# Designing a minibinder against ribulose-phosphate 3-epimerase

The target is ribulose-phosphate 3-epimerase from the Terrabacteria group.

Target sequence: MFQPVKIAPSILSADFMNLQRDIEAIQAAGAGYVHVDVMDGHFVPNLTMGVPVVKQLKKITDMPLDVHLMISNPLEQLPWFLEAGADIVTVHAEAAAGYQLERAVEMIHAAGAKAAASVKPHTPVEVLAPVMAQLDMVLIMSVEPGFSGQ

Starting binder: KRATIVVVDKDGRELIDEVEFEFENVPEMIELLRLIADTLENGTLEDVRQAVRAFVKNSKITLLSN

Predicted structure:
């Protein structure tokens, strides 16, 4: 029931100099998604990757691209990632004040992608209530966004 | 209404579980999300699975198989 059904390894763990090899390996191992953690150094204390990587990933794999936006201005950047080919986009409620989360979900759906939301561990899940009926996915994390284990 | 809940490991590197739910009531679904989040903080994945099964059995939420 909560047994692993799909594997969505983050490409933060990949060898960036051999990313296509690593993507092919996770697909062969039964992964259902490619998880792309986008961090801007402002929303979380790390800086990772963005649109050029997503565009190239879209060319080399048919696996769905699950893009997790850990950025401070998601409404501004959403069109960039949707055009790059993101199949699922996760926006953090903490970065989308007021009606911005609702608008982000609308933008994602208008582009034909699946909309997801997440919260940092200390943010109550109740902030998702206004969009819960429209979300395709909710990302529950057991660790603060932006951490990568050694 | 349908939503998929994705649980990732403590390092954020791998999908631990992906489960789809069908629900009618947003407050009830929010309560389930809180249960999952609270249980993950202080428990194991098996604790989460047991808690979710008990919650769903006494709710209008339907657990959909993948």
């Amino acid at each position: 029931m909560f047994q692993p059904v799909k594997i969505a390894p983050s490409i933060l763990s990949a060898d960036f100099m051999n990313l296509q090899r690593d993507i092919e390996a996770i697909q062969a191992a039964g992964a259902g998604y490619v998880h792309v953690d986008v961090m801007d150094g402002h929303f979380v204390p790390n800086l990772t990757m963005g649109v050029p990587v997503v565009k190239q990933l879209k060319k080399i794999t048919d696996m769905p691209l699950d893009v997790h936006l850990m950025i401070s201005n998601p409404l501004e950047q959403l069109p960039w990632f949707l055009e790059a080919g993101a199949d699922i986009v996760t926006v953090h409620a903490e970065a989308a004040a007021g009606y911005q989360l609702e608008r982000a979900v609308e933008m994602i759906h208008a582009a034909g992608a699946k909309a997801a939301a997440s919260v940092k561990p200390h943010t109550p899940v109740e902030v998702l209530a206004p969009v819960m009926a429209q979300l395709d996915m909710v990302l529950i994390m057991s660790v603060e966004p932006g951490f990568s284990g050694q | 209404k349908r939503a998929t809940i994705v649980v990732v490991d403590k390092d954020g590197r791998e999908l631990i579980d992906e489960v789809e739910f069908e629900f009618e009531n947003v407050p009830e679904m929010i309560e389930l999300l809180r249960l999952i989040a609270d249980t993950l903080e202080n428990g194991t994945l098996e604790d989460v699975r047991q808690a979710v099964r008990a919650f769903v059995k006494n709710s209008k939420i339907t657990l959909l198989s993948n």

Every structure and change in binding described here is computed, not measured.

## Trial 1: positions 29 and 33

Does changing methionine 29 to valine and leucine 33 to tryptophan weaken the starting binder? Both sit in its first helix, where Met29 rests against the target's Met132 and Leu33 against Val125 and Val138.

Yes, predicted binding is far weaker, and the starting design remains the incumbent. The variant cannot be placed reliably on the target. Tryptophan may be too bulky for this hydrophobic patch, or the short, branched valine may suit the helix poorly, but the pair cannot be separated.

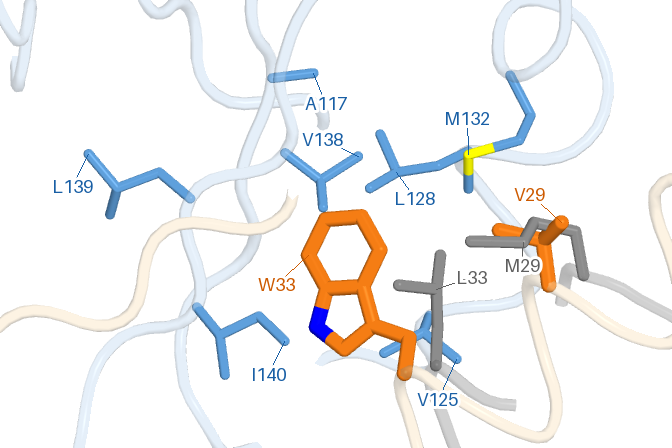
Methionine 29 to valine and leucine 33 to tryptophan near the target's Val125, Met132 and Val138, with old side chains gray, new ones orange and target residues blue. Throughout, dashed lines are the polar contacts of just the one model drawn; the text goes by what most predictions agree on, which may be fewer bonds.

## Trial 2: position 3

Could alanine 3 to valine boost affinity? Ala3, in the binder's first strand, only grazes the target's Met132, Leu135 and Asp136.

Yes, predicted binding rises greatly, and this variant becomes the incumbent. Val3 packs against the target's Met132 and Met137. The binder's Ile5 now reaches Val138 and its Leu33 reaches Met132, although its Val6 loses Leu139. Valine favors strands, and its extra methyl groups probably fill hydrophobic space that alanine leaves empty.

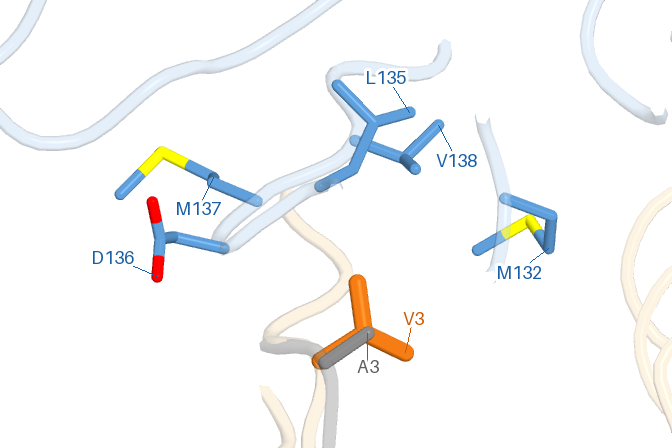
Alanine 3 to valine beside the target's Met132, Leu135, Asp136 and Met137.

## Trial 3: positions 8 and 16

Which is predicted to bind more strongly, the incumbent or a variant changing valine 8 to histidine and isoleucine 16 to methionine? The binder's Val8 packs on the target's Leu139 and makes backbone hydrogen bonds with Ile140 and Ser142. Ile16, in the second strand, brushes Pro4 and Val5.

Neither; they look equivalent in the prediction, so the incumbent stays. His8 keeps valine's contacts, while Met16 meets the target's Phe2 and the binder's Asp17 meets Gln3. Position 8 may tolerate the change because its hydrogen bonds come from the backbone.

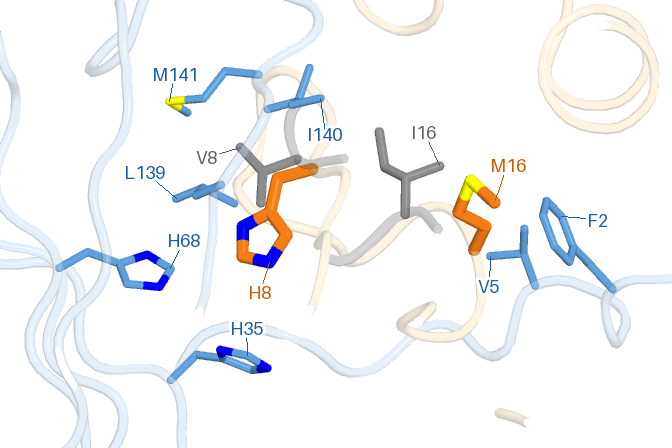
Valine 8 to histidine and isoleucine 16 to methionine, with the target's Phe2, Val5, Leu139 and Ile140.

## Trial 4: positions 4 and 23

Does changing threonine 4 to isoleucine and phenylalanine 23 to glutamate reduce affinity? The binder's Thr4 pairs its backbone with the target's Asp136 and Val138, and Phe23, in a loop, lies against Met132.

No, predicted affinity increases, and both substitutions enter the incumbent. Ile4 keeps the backbone pairing and packs on Met137, while Glu23 rests on Ala133. The binder shifts: its Val3 gains Asp136, Val6 regains Leu139 and Arg13 hydrogen-bonds to His35. Its Ile5 leaves Val138, and Val19 and Val52 leave Phe2. A nonpolar isoleucine plausibly suits Met137 better than threonine does, but the gain could come from either substitution or both.

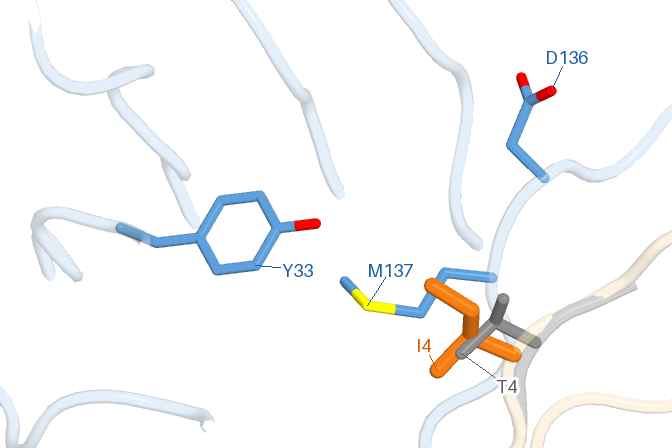
Threonine 4 to isoleucine near the target's Tyr33, Asp136 and Met137.

## Trial 5: positions 13 and 31

Does changing arginine 13 to aspartate and glutamate 31 to glutamine weaken the binder? Arg13, in its second strand, hydrogen-bonds to the target's His35 and His68 and forms salt bridges with Asp37 and Asp66. Glu31, in the first helix, has no lasting target contact.

No, predicted binding is about the same, and the incumbent stays. Neither new residue holds on to the target. The binder's Lys10 gains a backbone hydrogen bond to Ser142 and its Leu40 meets Met141, while Val8 and Leu15 lose contacts. The gains may help offset the lost arginine interactions.

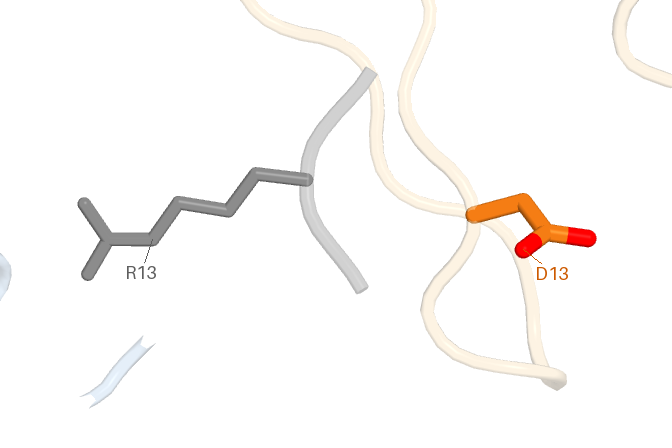
Arginine 13 to aspartate, with the old binder laid onto the new pose and no target residue close enough to draw.

## Trial 6: position 21

Could phenylalanine 21 to tyrosine strengthen binding? Phe21, in the binder's second strand, lies against the target's Met132 and Ala133.

No, binding is predicted to stay level, and the incumbent keeps Phe21. Tyr21 hydrogen-bonds to the backbone of Met132 in place of that packing. The added hydroxyl appears to trade a nonpolar contact for a polar one of similar worth.

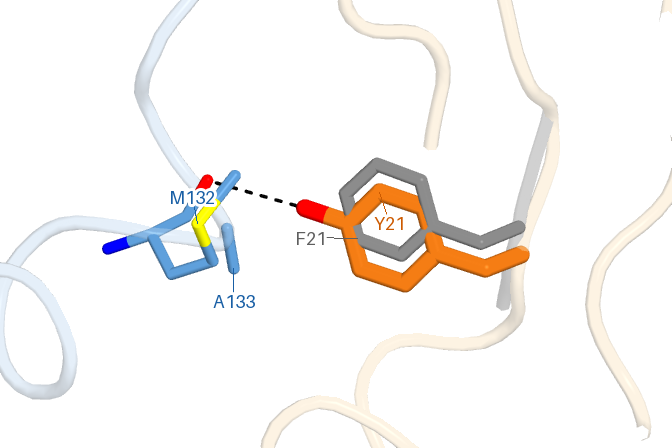
Phenylalanine 21 to tyrosine beside the target's Met132 and Ala133.

## Trial 7: position 25

How does asparagine 25 to aspartate rank against the incumbent? Asn25 sits in the loop before the binder's first helix and makes no regular contact with the target.

The two are predicted to bind alike, so the substitution is dropped. Asp25 also stays clear, probably leaving its charge without a target partner. The binder's Leu33 loses touch with Ile140 at no evident cost.

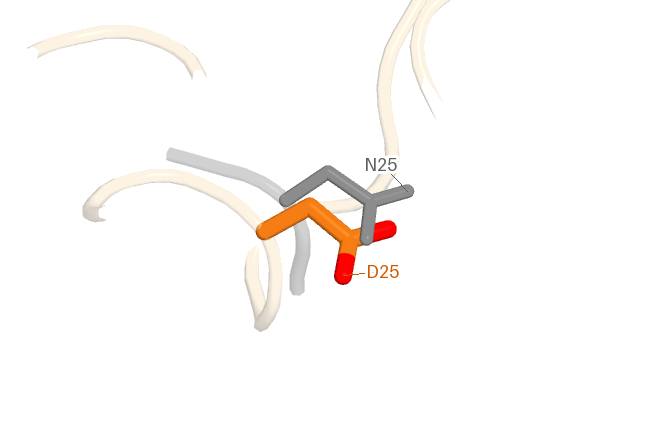
Asparagine 25 to aspartate, with no target residue close enough to draw.

## Trial 8: positions 13 and 21

Does combining arginine 13 to aspartate with phenylalanine 21 to tyrosine reduce affinity? The binder's Arg13 engages the target's His35, Asp37, Asp66 and His68, while Phe21 covers Met132 and Ala133.

No, predicted affinity holds steady, and the incumbent is retained. Asp13 gives up those contacts, Tyr21 bonds to the Met132 backbone, and the surrounding adjustments repeat trial 5. The substitutions appear to act independently.

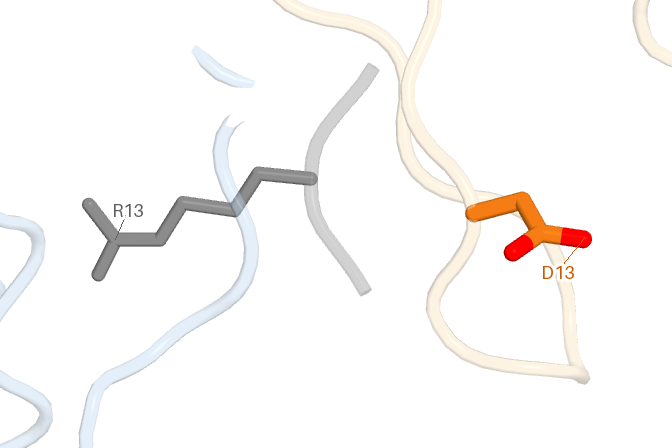
Arginine 13 to aspartate, with the old binder overlaid on the new pose and no target residue within drawing range.

## Trial 9: position 1

Does lysine 1 to methionine make a weaker binder? Lys1 begins the binder's first strand and rests on the target's Ala133.

No, predicted binding is essentially unchanged, and Lys1 stays. Met1 touches the same alanine. Both side chains offer a flexible, nonpolar stem, which may be all this contact uses.

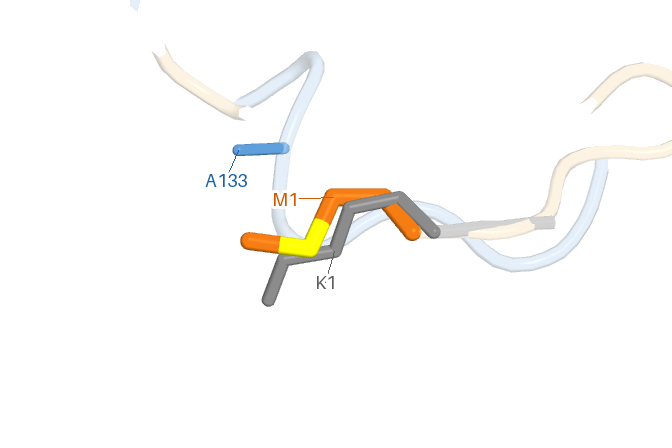
Lysine 1 to methionine next to the target's Ala133.

## Trial 10: position 42

Could asparagine 42 to valine improve affinity? Asn42, in the binder's first helix, has no persistent contact with the target.

No, affinity is expected to stay level, and the incumbent stands. Val42 finds no target partner either, and the binder's Leu15 slips off Val5. Added hydrophobicity probably earns nothing without a surface to cover.

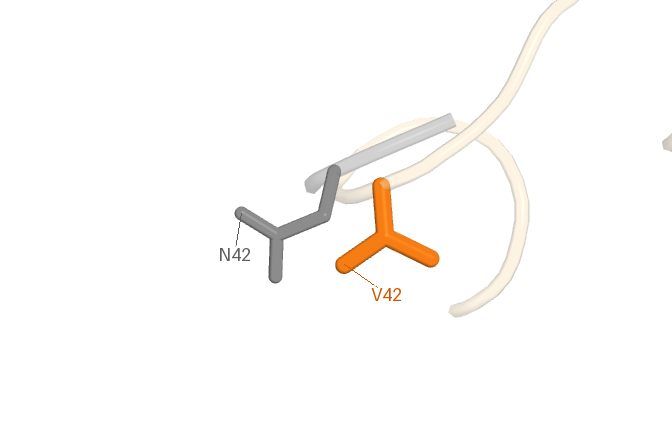
Asparagine 42 to valine, with no target residue near enough to show.

## Trial 11: positions 1 and 21

Which is expected to bind more strongly, the incumbent or a variant with lysine 1 to methionine and phenylalanine 21 to tyrosine? Both original residues touch the target's Ala133, and Phe21 also touches Met132.

Neither leads in the prediction, so the incumbent remains. Met1 rests on Ala133 and Tyr21 bonds to the Met132 backbone, just as each does alone. Sharing a patch seems to bring them no joint benefit.

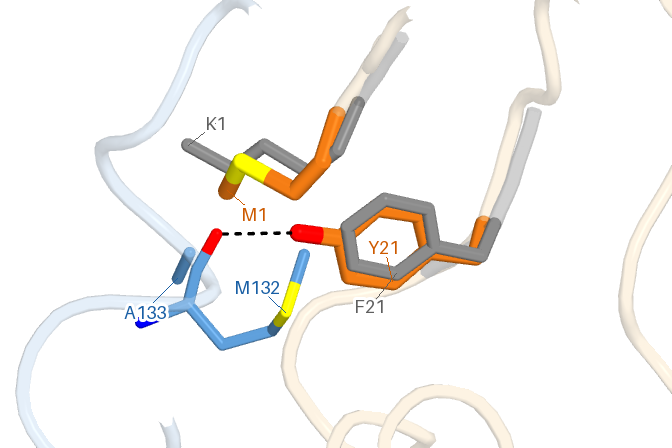
Lysine 1 to methionine and phenylalanine 21 to tyrosine around the target's Met132 and Ala133.

## Trial 12: position 65

Does serine 65 to valine lower affinity? Ser65, in the binder's terminal loop, lies against the target's Phe2.

No, computed affinity is about the same, and Ser65 stays. Although more hydrophobic, Val65 does not maintain contact with Phe2. This meeting of two chain ends probably contributes little.

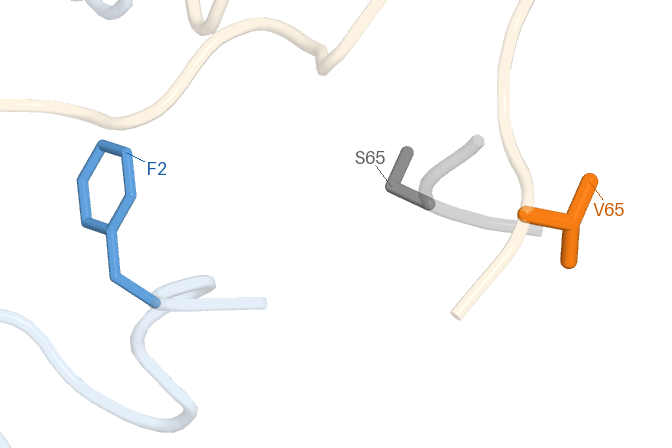
Serine 65 to valine near the target's Phe2.

## Trial 13: positions 1 and 24

Does changing lysine 1 to methionine and glutamate 24 to lysine weaken binding? The binder's Lys1 touches the target's Ala133, while Glu24, in a loop, has no steady partner on the target.

No, predicted binding is unchanged, and neither substitution is kept. Met1 preserves the alanine contact and Lys24 stays free of the target, which likely explains why reversing the charge matters so little.

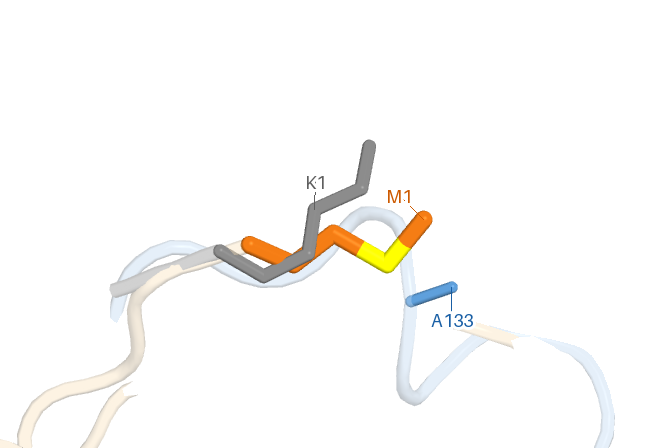
Lysine 1 to methionine beside the target's Ala133.

## Trial 14: positions 1 and 56

Could lysine 1 to methionine with valine 56 to threonine boost binding? The binder's Lys1 leans on the target's Ala133, and Val56, in the second helix, makes no lasting target contact.

No, binding is predicted to stay level, and the incumbent holds. Met1 again meets Ala133, Thr56 stays off the target, and the binder's Leu15 loses Val5. Threonine resembles valine in shape, which may make it easy to accommodate.

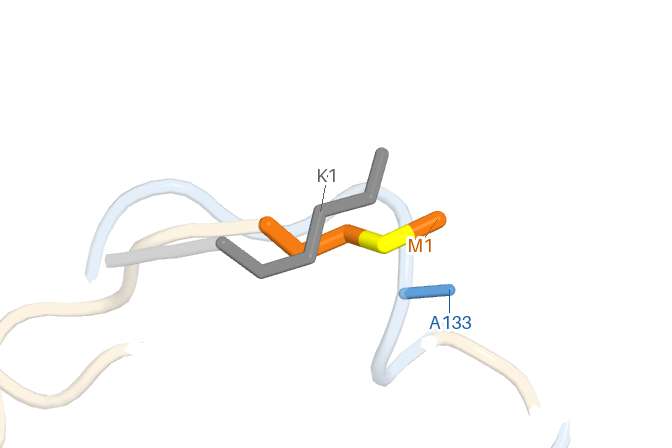
Lysine 1 to methionine, shown with the target's Ala133.

## Trial 15: positions 15 and 18

How does a variant with leucine 15 to phenylalanine and glutamate 18 to leucine rank against the incumbent? Both lie in the binder's second strand, where Leu15 touches the target's Val5 and Glu18 has no consistent target contact.

They look equivalent in the model, so the incumbent stays. Phe15 packs on the target's Pro4, Leu18 on Met1, and the binder's Ile4 on Phe2. The target's N-terminal segment may be too mobile to reward extra hydrophobic contact.

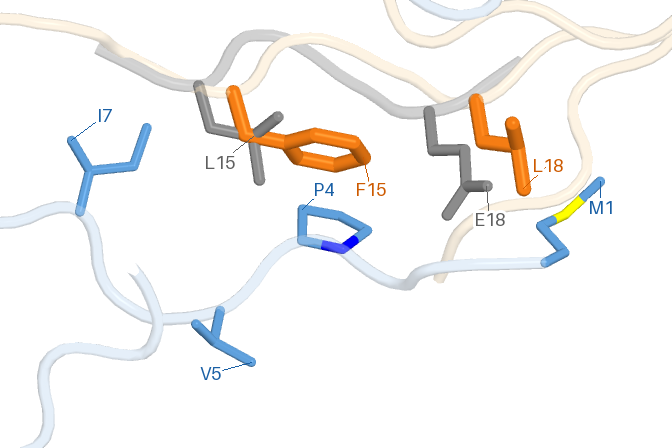
Leucine 15 to phenylalanine and glutamate 18 to leucine near the target's Met1, Pro4, Val5 and Ile7.

## Trial 16: position 13

Does arginine 13 to aspartate alone reduce affinity? The binder's Arg13 bonds with the target's His35, His68, Asp37 and Asp66.

No, predicted affinity is steady, and Arg13 is kept. Asp13 loses these interactions. The binder's Lys10 and Leu40 again gain Ser142 and Met141, while its Val8 loses packing on Leu139 and Met141 and a hydrogen bond to Ser142. The arginine's network seems to bring little net benefit, perhaps because pairing charges means stripping water from them.

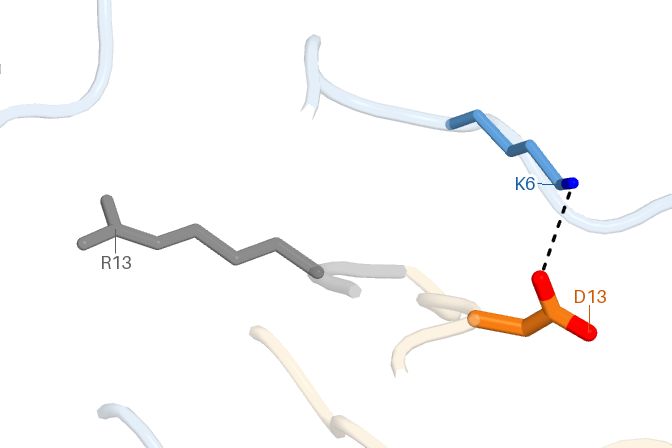
Arginine 13 to aspartate near the target's Lys6, with the old binder laid onto the new pose.

## What this target wants from a binder

The best design comes from trial 4 and carries alanine 3 to valine, threonine 4 to isoleucine and phenylalanine 23 to glutamate. It has a confidently modelled interface and is predicted to bind far better than the starting design.

Final binder: KRVIIVVVDKDGRELIDEVEFEEENVPEMIELLRLIADTLENGTLEDVRQAVRAFVKNSKITLLSN

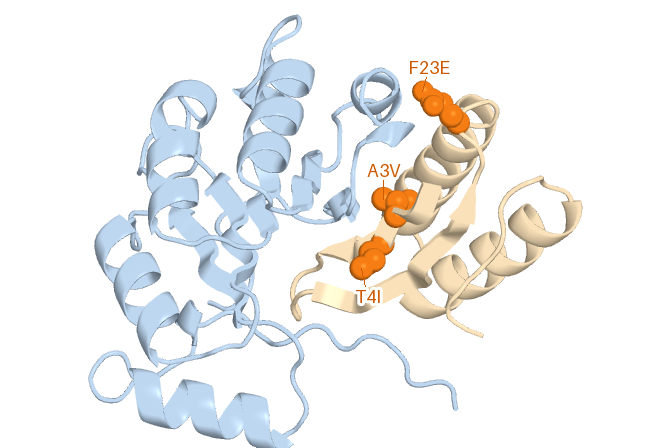
The final complex, with the target pale blue, the binder pale orange and side chains that differ from the start as orange spheres.

The predictions favor a binder strand whose positions 4, 6 and 8 pair their backbones with the target from Asp136 to Ser142. Branched, nonpolar side chains suit this strand. Valine at 3, against the target's Met132 and Met137, gives the clearest gain. Isoleucine at 4 is favored together with glutamate at 23, and Val6 covers Met137 and Leu139.

Alongside, the binder's first helix lays aliphatic Val26, Met29, Ile30, Leu33 and Ile36 over the target's Val125, Leu128, Met132, Val138 and Ile140, with Arg34 forming a salt bridge to Glu126. Position 21 accepts phenylalanine or tyrosine, and position 1 lysine or methionine.

The predictions argue against shrinking Met29 to valine while enlarging Leu33 to tryptophan, and against leaving position 3 as small as alanine. They show little reward for the salt bridges of Arg13, extra packing on the target's N-terminus, or substitutions away from the interface.